Nanobody design against a Fructilactobacillus phage tail assembly chaperone

The target is a phage tail assembly chaperone from Fructilactobacillus: MATLKLNLQNIGLKNTISLKKTVENRKKFSKLALKMNDVQIESTQEQLKELDDDTDVKIAELREKLAKTDSLVESVKLKKEIKRMNLQRELNELEKTPEDAKKAESLIDEMNQGLIDALGLSDEQADEFNSYAPSTFEIAQAVSYINSRFAGMSDADFKTATKEQSGAPQDPKAS

The starting nanobody, numbered sequentially rather than by an antibody scheme, is: QVQLQESGGGLVQPGGSLRLSCAASGTDIRLHVMGWYRQAPGKERELVASISLNNFTIYAESVEGRFTISRDNVKNTLYLQMNSLKPEDTAMYYCRDFNEDSWGQGTQVTVSS

Predicted complex (target, then binder):
């Protein structure tokens, strides 16, 4: 039965990992890639939601009105409205952060354990992995590499990815 | 069943640009490893670029910085943007779906003055 020898030093595994080239093993790593896509989808949807938020545009419009008015009463009214919009935006950010962090942590834990299980790591190898504490970006690279190797790419064909901006997943830690 | 149809090749002067397209049918490329290969006369087919499930890309050293692989999952189409073309880029270019072990028929790119 054919095997793949995988170099996973970028996630802290010092020795080559050997896996049988089976449909079952390929499916394990495809499922991990799907979980990573869920993380990327959620991050992208949040960025789109922030772009659809036109609070900054509305504040800019109010500041233009404020600059043009000679009325003291209107000036005070406009300043209060700008302050209200900024405070509401700040409150929204404070209310979202704990839930977003908790969801992200749970997804990361699932990916890490899923990768340990799919690679069939020994207790010693799992300790290496956990001590290295790979970032989500390093995990994404490893899952991409493994899937590419199961799909038929050789190590000679493979290089570290350098073009991440054209539709690439967003690294939660890098930006 | 699975069909990959390349287009966008042609004759171009050195320093020019071309954009290759690979329309896929009978398969969904969204979660596949996809790639572009090329074969020049008298040479072995070589990997030019690939893109993974997580949109991680790799490039052959000879094309890095000049070529960009991308895909449009809605149109189910893979692209290769080729800039700053050189005579040594002259080859037949093939689209590959690694997961289906499928190849297109190829599109010719010729770079000459």
């Amino acid at each position: 039965m054919a095997t793949l020898k995988l170099n996973l030093q970028n996630i802290g595994l010092k020795n080559t990992i050997s896996l049988k080239k089976t449909v079952e093993n390929r499916k394990k790593f495809s499922k991990l890639a799907l979980k990573m896509n869920d993380v990327q989808i959620e991050s992208t949807q949040e960025q789109l939601k922030e772009l659809d938020d036109d609070t900054d545009v509305k504040i800019a419009e109010l500041r233009e009105k404020l600059a043009k008015t000679d009325s003291l009463v209107e000036s005070v009214k406009l300043k209060k409205e700008i302050k209200r919009m900024n405070l509401q935006r700040e409150l929204n950010e404070l209310e979202k952060t704990p839930e977003d962090a908790k969801k992200a942590e749970s997804l990361i834990d699932e990916m890490n354990q899923g990768l340990i299980d799919a690679l069939g790591l020994s207790d010693e190898q799992a300790d290496e992995f956990n001590s290295y504490a790979p970032s989500t970006f390093e995990i994404a690279q490893a899952v991409s590499y493994i899937n590419s190797r199961f799909a038929g790419m050789s190590d000679a064909d493979f290089k570290t990815a350098t073009k991440e901006q054209s539709g690439a997943p967003q690294d939660p830690k890098a930006s | 069943q699975v069909q990959l149809q390349e287009s966008g090749g042609g004759l171009v002067q050195p320093g020019g640009s071309l954009r290759l397209s690979c329309a896929a049918s009978g398969t969904d490329i969204r979660l596949h490893v996809m790639g572009w290969y090329r074969q020049a006369p008298g040479k072995e087919r070589e990997l030019v670029a690939s893109i993974s499930l997580n949109n991680f890309t790799i490039y052959a050293e000879s094309v890095e910085g000049r070529f960009t692989i991308s895909r449009d999952n809605v149109k189910n189409t893979l692209y290769l943007q080729m800039n700053s073309l050189k005579p040594e880029d002259t080859a037949m270019y093939y689209c590959r779906d690694f997961n289906e072990d499928s190849w297109g028929q190829g599109t010719q790119v010729t770079v000459s003055s």

All structures and binding outcomes described here are computed predictions, not measurements.

Round 1 changes the binder's His32 to Arg in CDR1 and Asn99 to Glu in CDR3. His32 has no consistent partner, and Asn99 only grazes target Arg26 and Ala151. The variant is predicted to bind better and becomes the parent, the design on which further substitutions are made. Glu99 forms a salt bridge with target Arg26, and binder Asn54 gains contact with target Ala33. The charge pair is the likelier source of the gain, since Arg32 puts a like charge near Arg26, but neither substitution is tested alone.

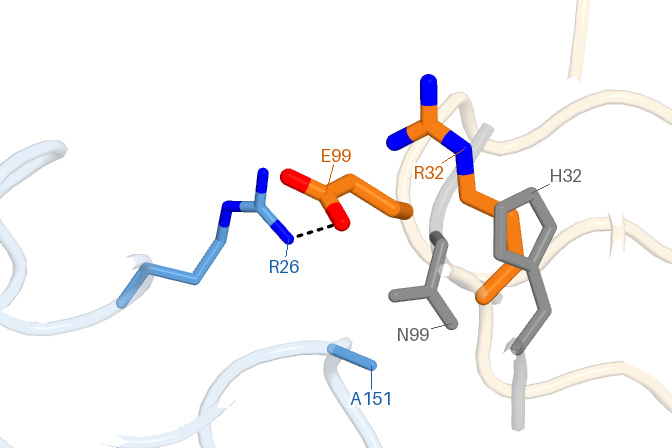
Asn99 to Glu and His32 to Arg, with old side chains in gray, new ones in orange, and target Arg26 and Ala151 in blue. In every panel, a dashed line is a polar contact in that particular model; the text goes by what most predictions agree on, which may be fewer bonds.

Round 2 changes Leu31 to Arg in CDR1 and Phe56 to Asp in CDR2. Leu31 rests on target Leu34, while Phe56 lies across target Phe137, Ala140, Gln141, Ser144, Ala168 and Pro169. Predicted binding is sharply reduced, and the parent stays. The variant has no reliable placement on the target, plausibly because two hydrophobic contacts give way to charges that are costly to bury.

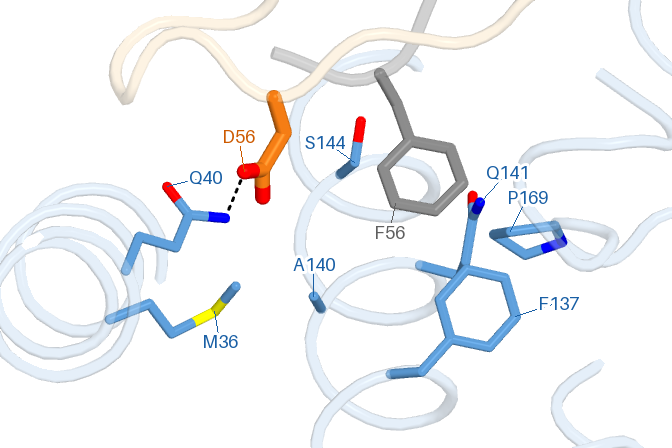
Phe56 to Asp, with target Phe137, Ala140, Gln141 and Ser144.

Round 3 changes Val33 to His in CDR1 and Tyr59 to Gln in CDR2. Val33 sits against target Ser148 and Ala151, and Tyr59 brushes target Thr160 and Gln165. Versus the parent, the variant is expected to be the weaker binder and is set aside. Its bound arrangement is uncertain. A larger, polar ring may fit poorly in valine's place, though Gln59 could also contribute.

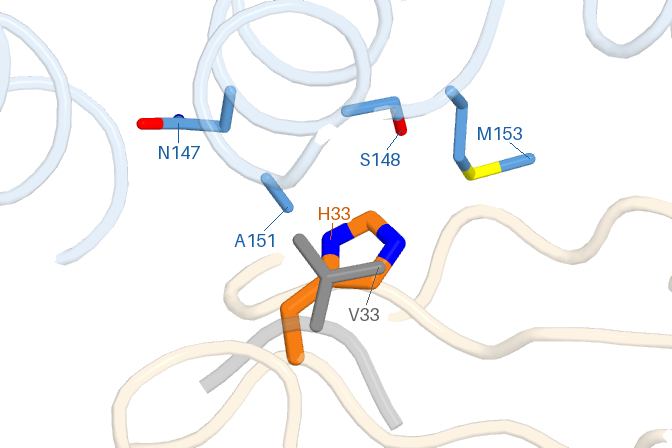
Val33 to His, with target Asn147, Ser148, Ala151 and Met153.

Round 4 changes Ile58 to Leu in CDR2 and Glu99 to Asp. Ile58 contacts target Phe158 and Ala161, and Glu99 pairs with target Arg26. The variant is predicted to bind better, and both substitutions carry forward. Leu58 keeps the same partners, while Asp99 keeps the salt bridge and adds contact with target Ala151. Binder Glu64 also comes near the like-charged target Glu164. Both substitutions preserve chemistry, so the gain may reflect a better fit of the shorter acid, the differently branched leucine, or both.

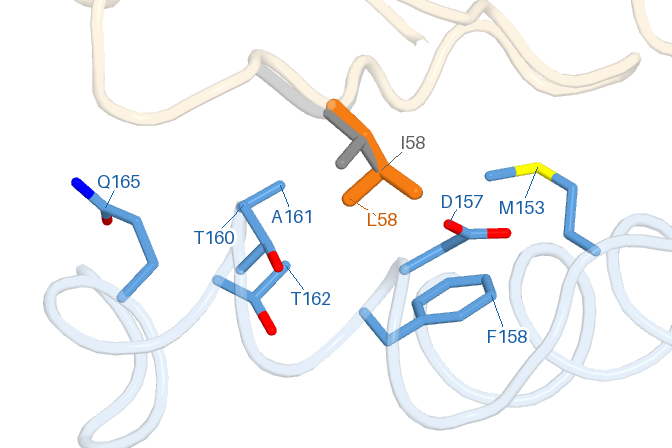
Ile58 to Leu, with target Met153, Asp157, Phe158 and Ala161.

Round 5 changes Val33 to Leu and Tyr59 to Arg. In this parent, Val33 touches target Ala151, and Tyr59 skims target Thr160 and Ala161. Modelled binding is reduced, so neither is kept. Leu33 contacts target Ser148 instead. Arg59 makes a salt bridge with target Glu164 and a backbone hydrogen bond with Thr162, and binder Asn55 gains a backbone bond to target Ser166. However, binder Ser50 and Asn54 lose their respective contacts with target Met153 and Ser144. The new bonds toward the target's tail may not repay that lost packing.

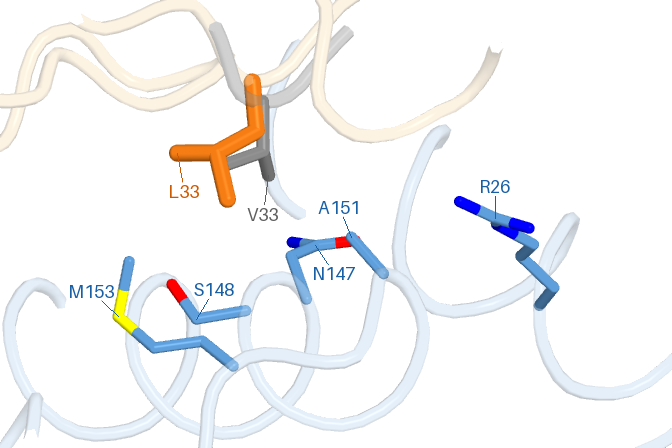
Val33 to Leu, with target Asn147, Ser148, Ala151 and Met153.

Round 6 changes Leu53 to Ile in CDR2 and Phe98 to Ile in CDR3. Leu53 lies against target Ser30 and Ala33, with its backbone hydrogen-bonded to Asn37, and Phe98 covers target Ala151 and Met153. Against the parent, this is predicted to be a much weaker binder, and it is dropped. No dependable complex emerges. Both sites stay hydrophobic, which suggests that shape matters at one or both.

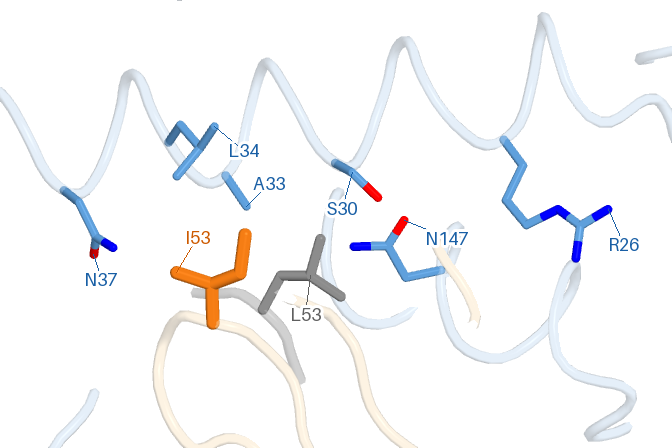
Leu53 to Ile, with target Ser30, Ala33, Leu34 and Asn37.

Round 7 changes Leu31 to Asn and, in CDR2, Asn54 to Ser. Leu31 contacts target Leu34, while Asn54 touches target Ala33 and Ser144 and hydrogen-bonds to the backbone of Ala140. The variant is computed to bind far worse, and the parent stands. The binder cannot be placed with confidence. Asparagine is presumably a poor partner for a leucine, and serine may be too short to reach the target backbone.

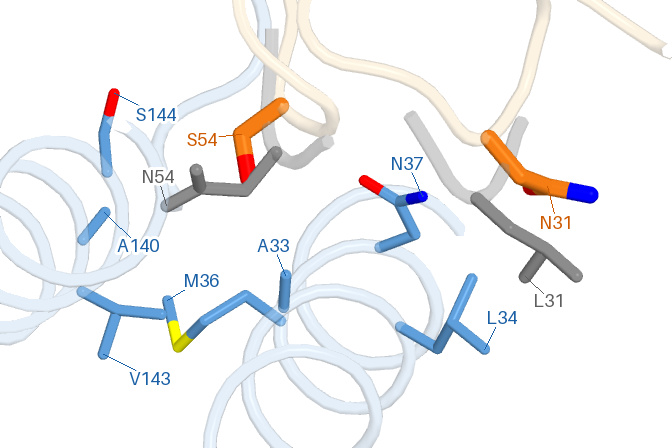
Asn54 to Ser and Leu31 to Asn, with target Ala33, Leu34, Ala140 and Ser144.

Round 8 changes Val33 to Asp and, in CDR2, Ser52 to Phe. Val33 meets target Ala151, and Ser52 hydrogen-bonds to target Ser144. Predicted binding falls steeply, and both are discarded. There is no trustworthy structure to inspect, but a charge against alanine and a bulky ring in a serine's space are both plausible causes.

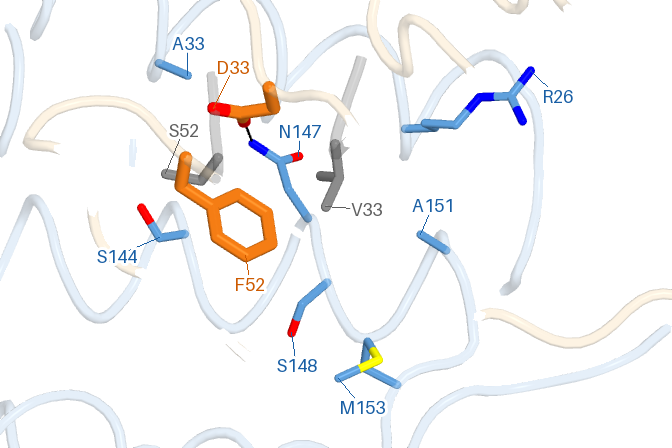
Ser52 to Phe and Val33 to Asp, with target Ser144, Asn147, Ser148 and Ala151.

Round 9 changes Ser52 to His and Tyr59 to Leu. Ser52 bonds to target Ser144, while Tyr59 makes only glancing contact with target Thr160 and Ala161. Versus the parent, the variant is the weaker binder in the prediction and is not kept. His52 hydrogen-bonds to target Ser144 and Ser148 and reaches Met153, and Leu59 remains peripheral. As in round 5, binder Ser50 and Asn54 lose packing contacts, so histidine may gain its bonds at its neighbours' expense.

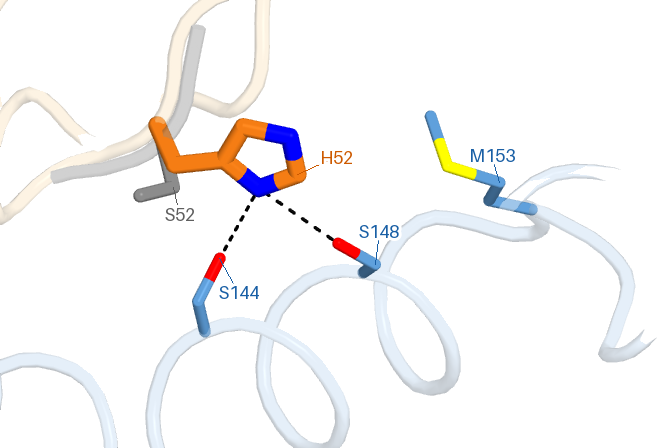
Ser52 to His, with target Ser144, Ser148 and Met153.

Round 10 changes Val33 to Ile and Phe98 to Leu. Both original residues touch target Ala151, and Phe98 also meets Met153. The variant is predicted to bind far worse, leaving the parent in place. It finds no well-defined binding position. Phe98 is also replaced in round 6, which hints that its broad ring matters, although extra bulk at binder position 33 could be responsible too.

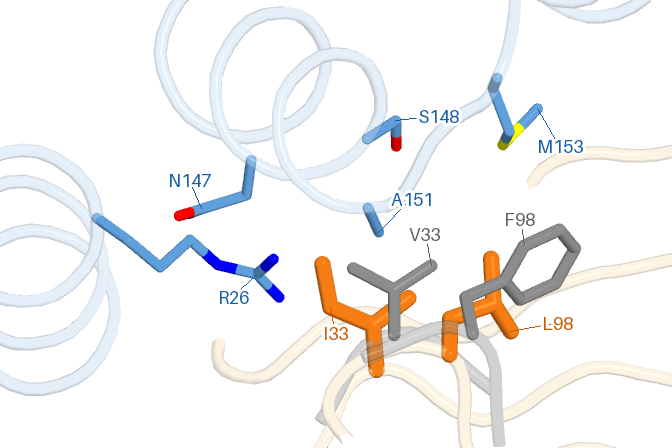
Val33 to Ile and Phe98 to Leu, with target Ser148, Ala151 and Met153.

Round 11 changes Ser50 to Thr and Thr57 to Pro, both in CDR2. Ser50 contacts target Met153, and Thr57 has no stable partner. Computed binding improves, and the variant becomes the parent. The new residues make only faint contact, Thr50 with target Ser148 and Met153 and Pro57 with target Gln165, but the binder shifts. Its framework Tyr37 now hydrogen-bonds to target Asp157, Val33 reaches target Asn147, and Leu53 trades target Ala33 for Leu34. Target Ser144 loses its hydrogen bond with binder Ser52 and its contact with Asn54. Proline restricts the backbone and may favor this new seating indirectly.

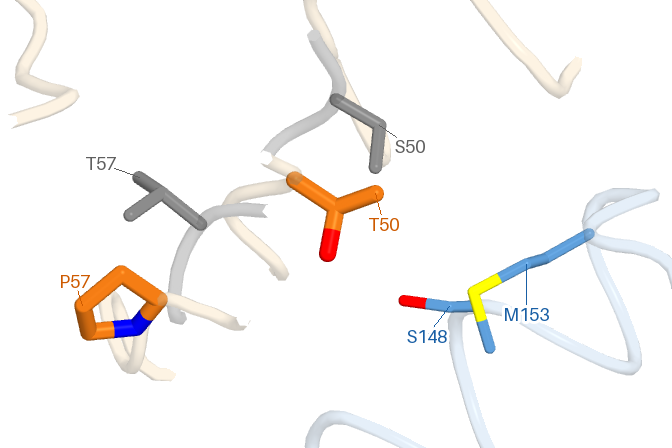
Thr57 to Pro and Ser50 to Thr, with target Ser148 and Met153.

Round 12 changes Pro57 to Thr and Asp99 to Asn, restoring two starting residues. Pro57 grazes target Gln165, and Asp99 pairs with target Arg26. Compared with the parent, the variant is expected to be much the weaker binder and is rejected. Thr57 has no steady partner, and neutral Asn99 loses the salt bridge. Binder Tyr37 loses its bond to target Asp157, and Val33 leaves target Asn147 and Ser148. Regained contacts at binder Thr50, Ser52 and Leu58 apparently do not compensate.

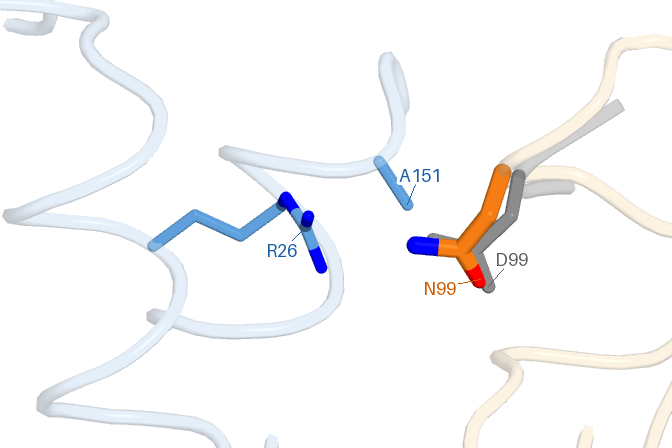
Asp99 to Asn, with target Arg26 and Ala151.

Round 13 changes only Thr50 to Val. Thr50 lightly touches target Ser148 and Met153. The variant is predicted to bind better and is the new parent. Val50 settles against target Ser148 and Phe158, binder Leu47 and Leu58 also gain contact with Phe158, and binder Asn54 returns to target Ser144. Replacing a hydroxyl with a methyl hardly alters size, so the benefit probably comes from completing a hydrophobic cluster around the target's ring.

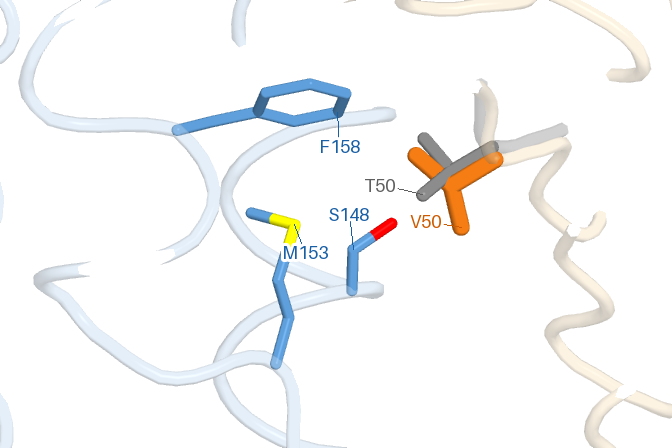
Thr50 to Val, with target Ser148, Met153 and Phe158.

Round 14 changes Asn54 to Val and Phe56 to Tyr. Asn54 touches target Ala33, Met36 and Ser144 and bonds to the Ala140 backbone, while Phe56 covers target Phe137, Ala140, Gln141 and Ser144. Predicted binding is reduced, and the parent stays. Val54 adds target Val143 but loses the hydrogen bond. Tyr56 keeps its backbone bond to target Ser144 but no longer packs there, and binder Ser52, Leu53 and Leu58 each lose a contact. Either the missing amide or the added hydroxyl could be unsettling CDR2.

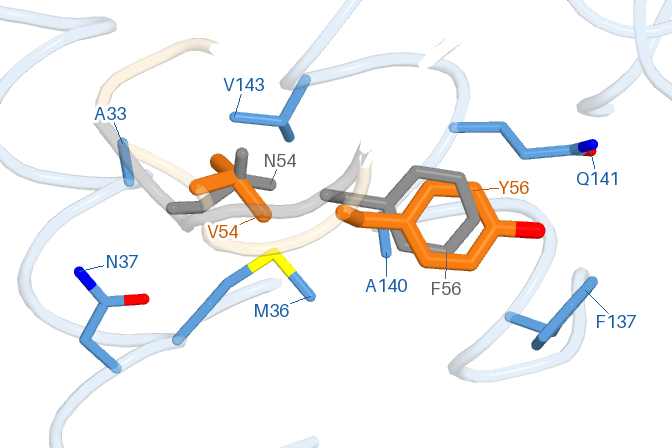
Asn54 to Val and Phe56 to Tyr, with target Ala33, Met36, Phe137, Ala140 and Val143.

Round 15 changes only Asp99 to Arg, at the salt bridge with target Arg26. Versus the parent, the variant is modelled as the weaker binder and is dropped. Arg99 sits near Arg26, presumably turning attraction into repulsion. The loss is milder than in round 12, which suggests that removing Pro57 contributes there, although the parents differ.

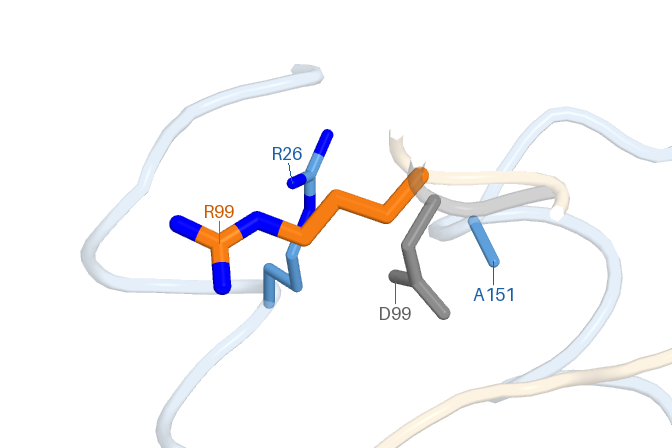
Asp99 to Arg, with target Arg26 and Ala151.

Round 16 changes Phe56 to Leu and, in CDR3, Arg96 to Asn. Phe56 spans target Phe137, Ala140, Gln141 and Ser144, while Arg96 just reaches target Gly152. The variant is predicted to bind far worse and is not kept. The binder shifts, Asn96 has no consistent partner, and Leu56 loses packing against target Ser144 while retaining the other contacts. Leucine may cover this helix less well than a ring, but the contact changes do not fully explain so large a loss.

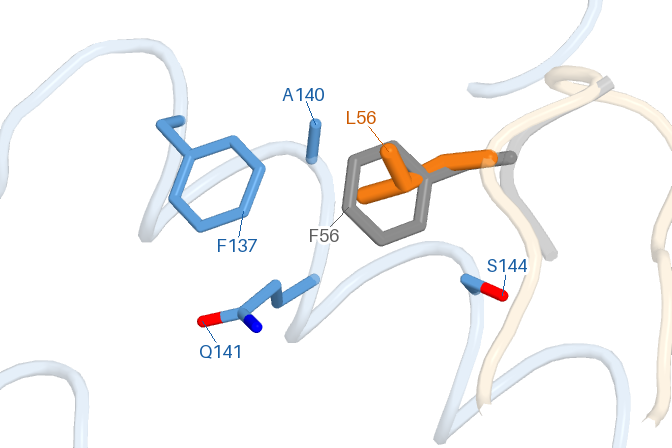
Phe56 to Leu, with target Phe137, Ala140, Gln141 and Ser144.

The best design comes from round 13 and is predicted to bind far better than the start. It carries His32 to Arg, Ser50 to Val, Thr57 to Pro, Ile58 to Leu and Asn99 to Asp.

Its sequence is: QVQLQESGGGLVQPGGSLRLSCAASGTDIRLRVMGWYRQAPGKERELVAVISLNNFPLYAESVEGRFTISRDNVKNTLYLQMNSLKPEDTAMYYCRDFDEDSWGQGTQVTVSS

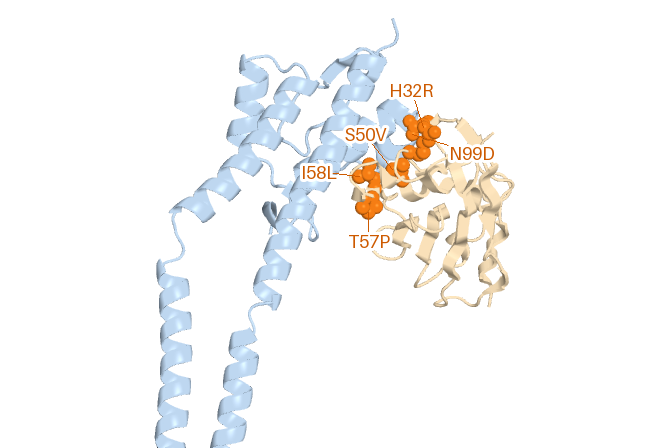
The whole final complex, with the target in pale blue, the binder in pale orange and side chains that differ from the start as orange spheres.

The predictions favor a binder with hydrophobic packing around target Phe158 and an acid facing target Arg26. Single substitutions support Val50, which works beside binder Leu47 and Leu58, and Asp99. Evidence elsewhere comes from paired substitutions and is less certain. It favors phenylalanine at 56 against the target helix from Phe137 to Ser144, phenylalanine at 98 over target Ala151 to Met153, and Leu53 against target Ser30 and Leu34. It also favors compact Val33 and Ser52, an Asn54 amide that reaches the backbone of target Ala140, and Pro57, perhaps for backbone shape. Framework Tyr37 and Glu61 add polar links to target Asp157 and Lys163, though neither is varied.

The predictions argue against a positive charge at binder position 99 and, more tentatively, against polar replacements for Leu31, extra bulk at 33 or 52, and loss of either phenylalanine. New hydrogen bonds or salt bridges are not favored when they come at the cost of existing CDR2 packing.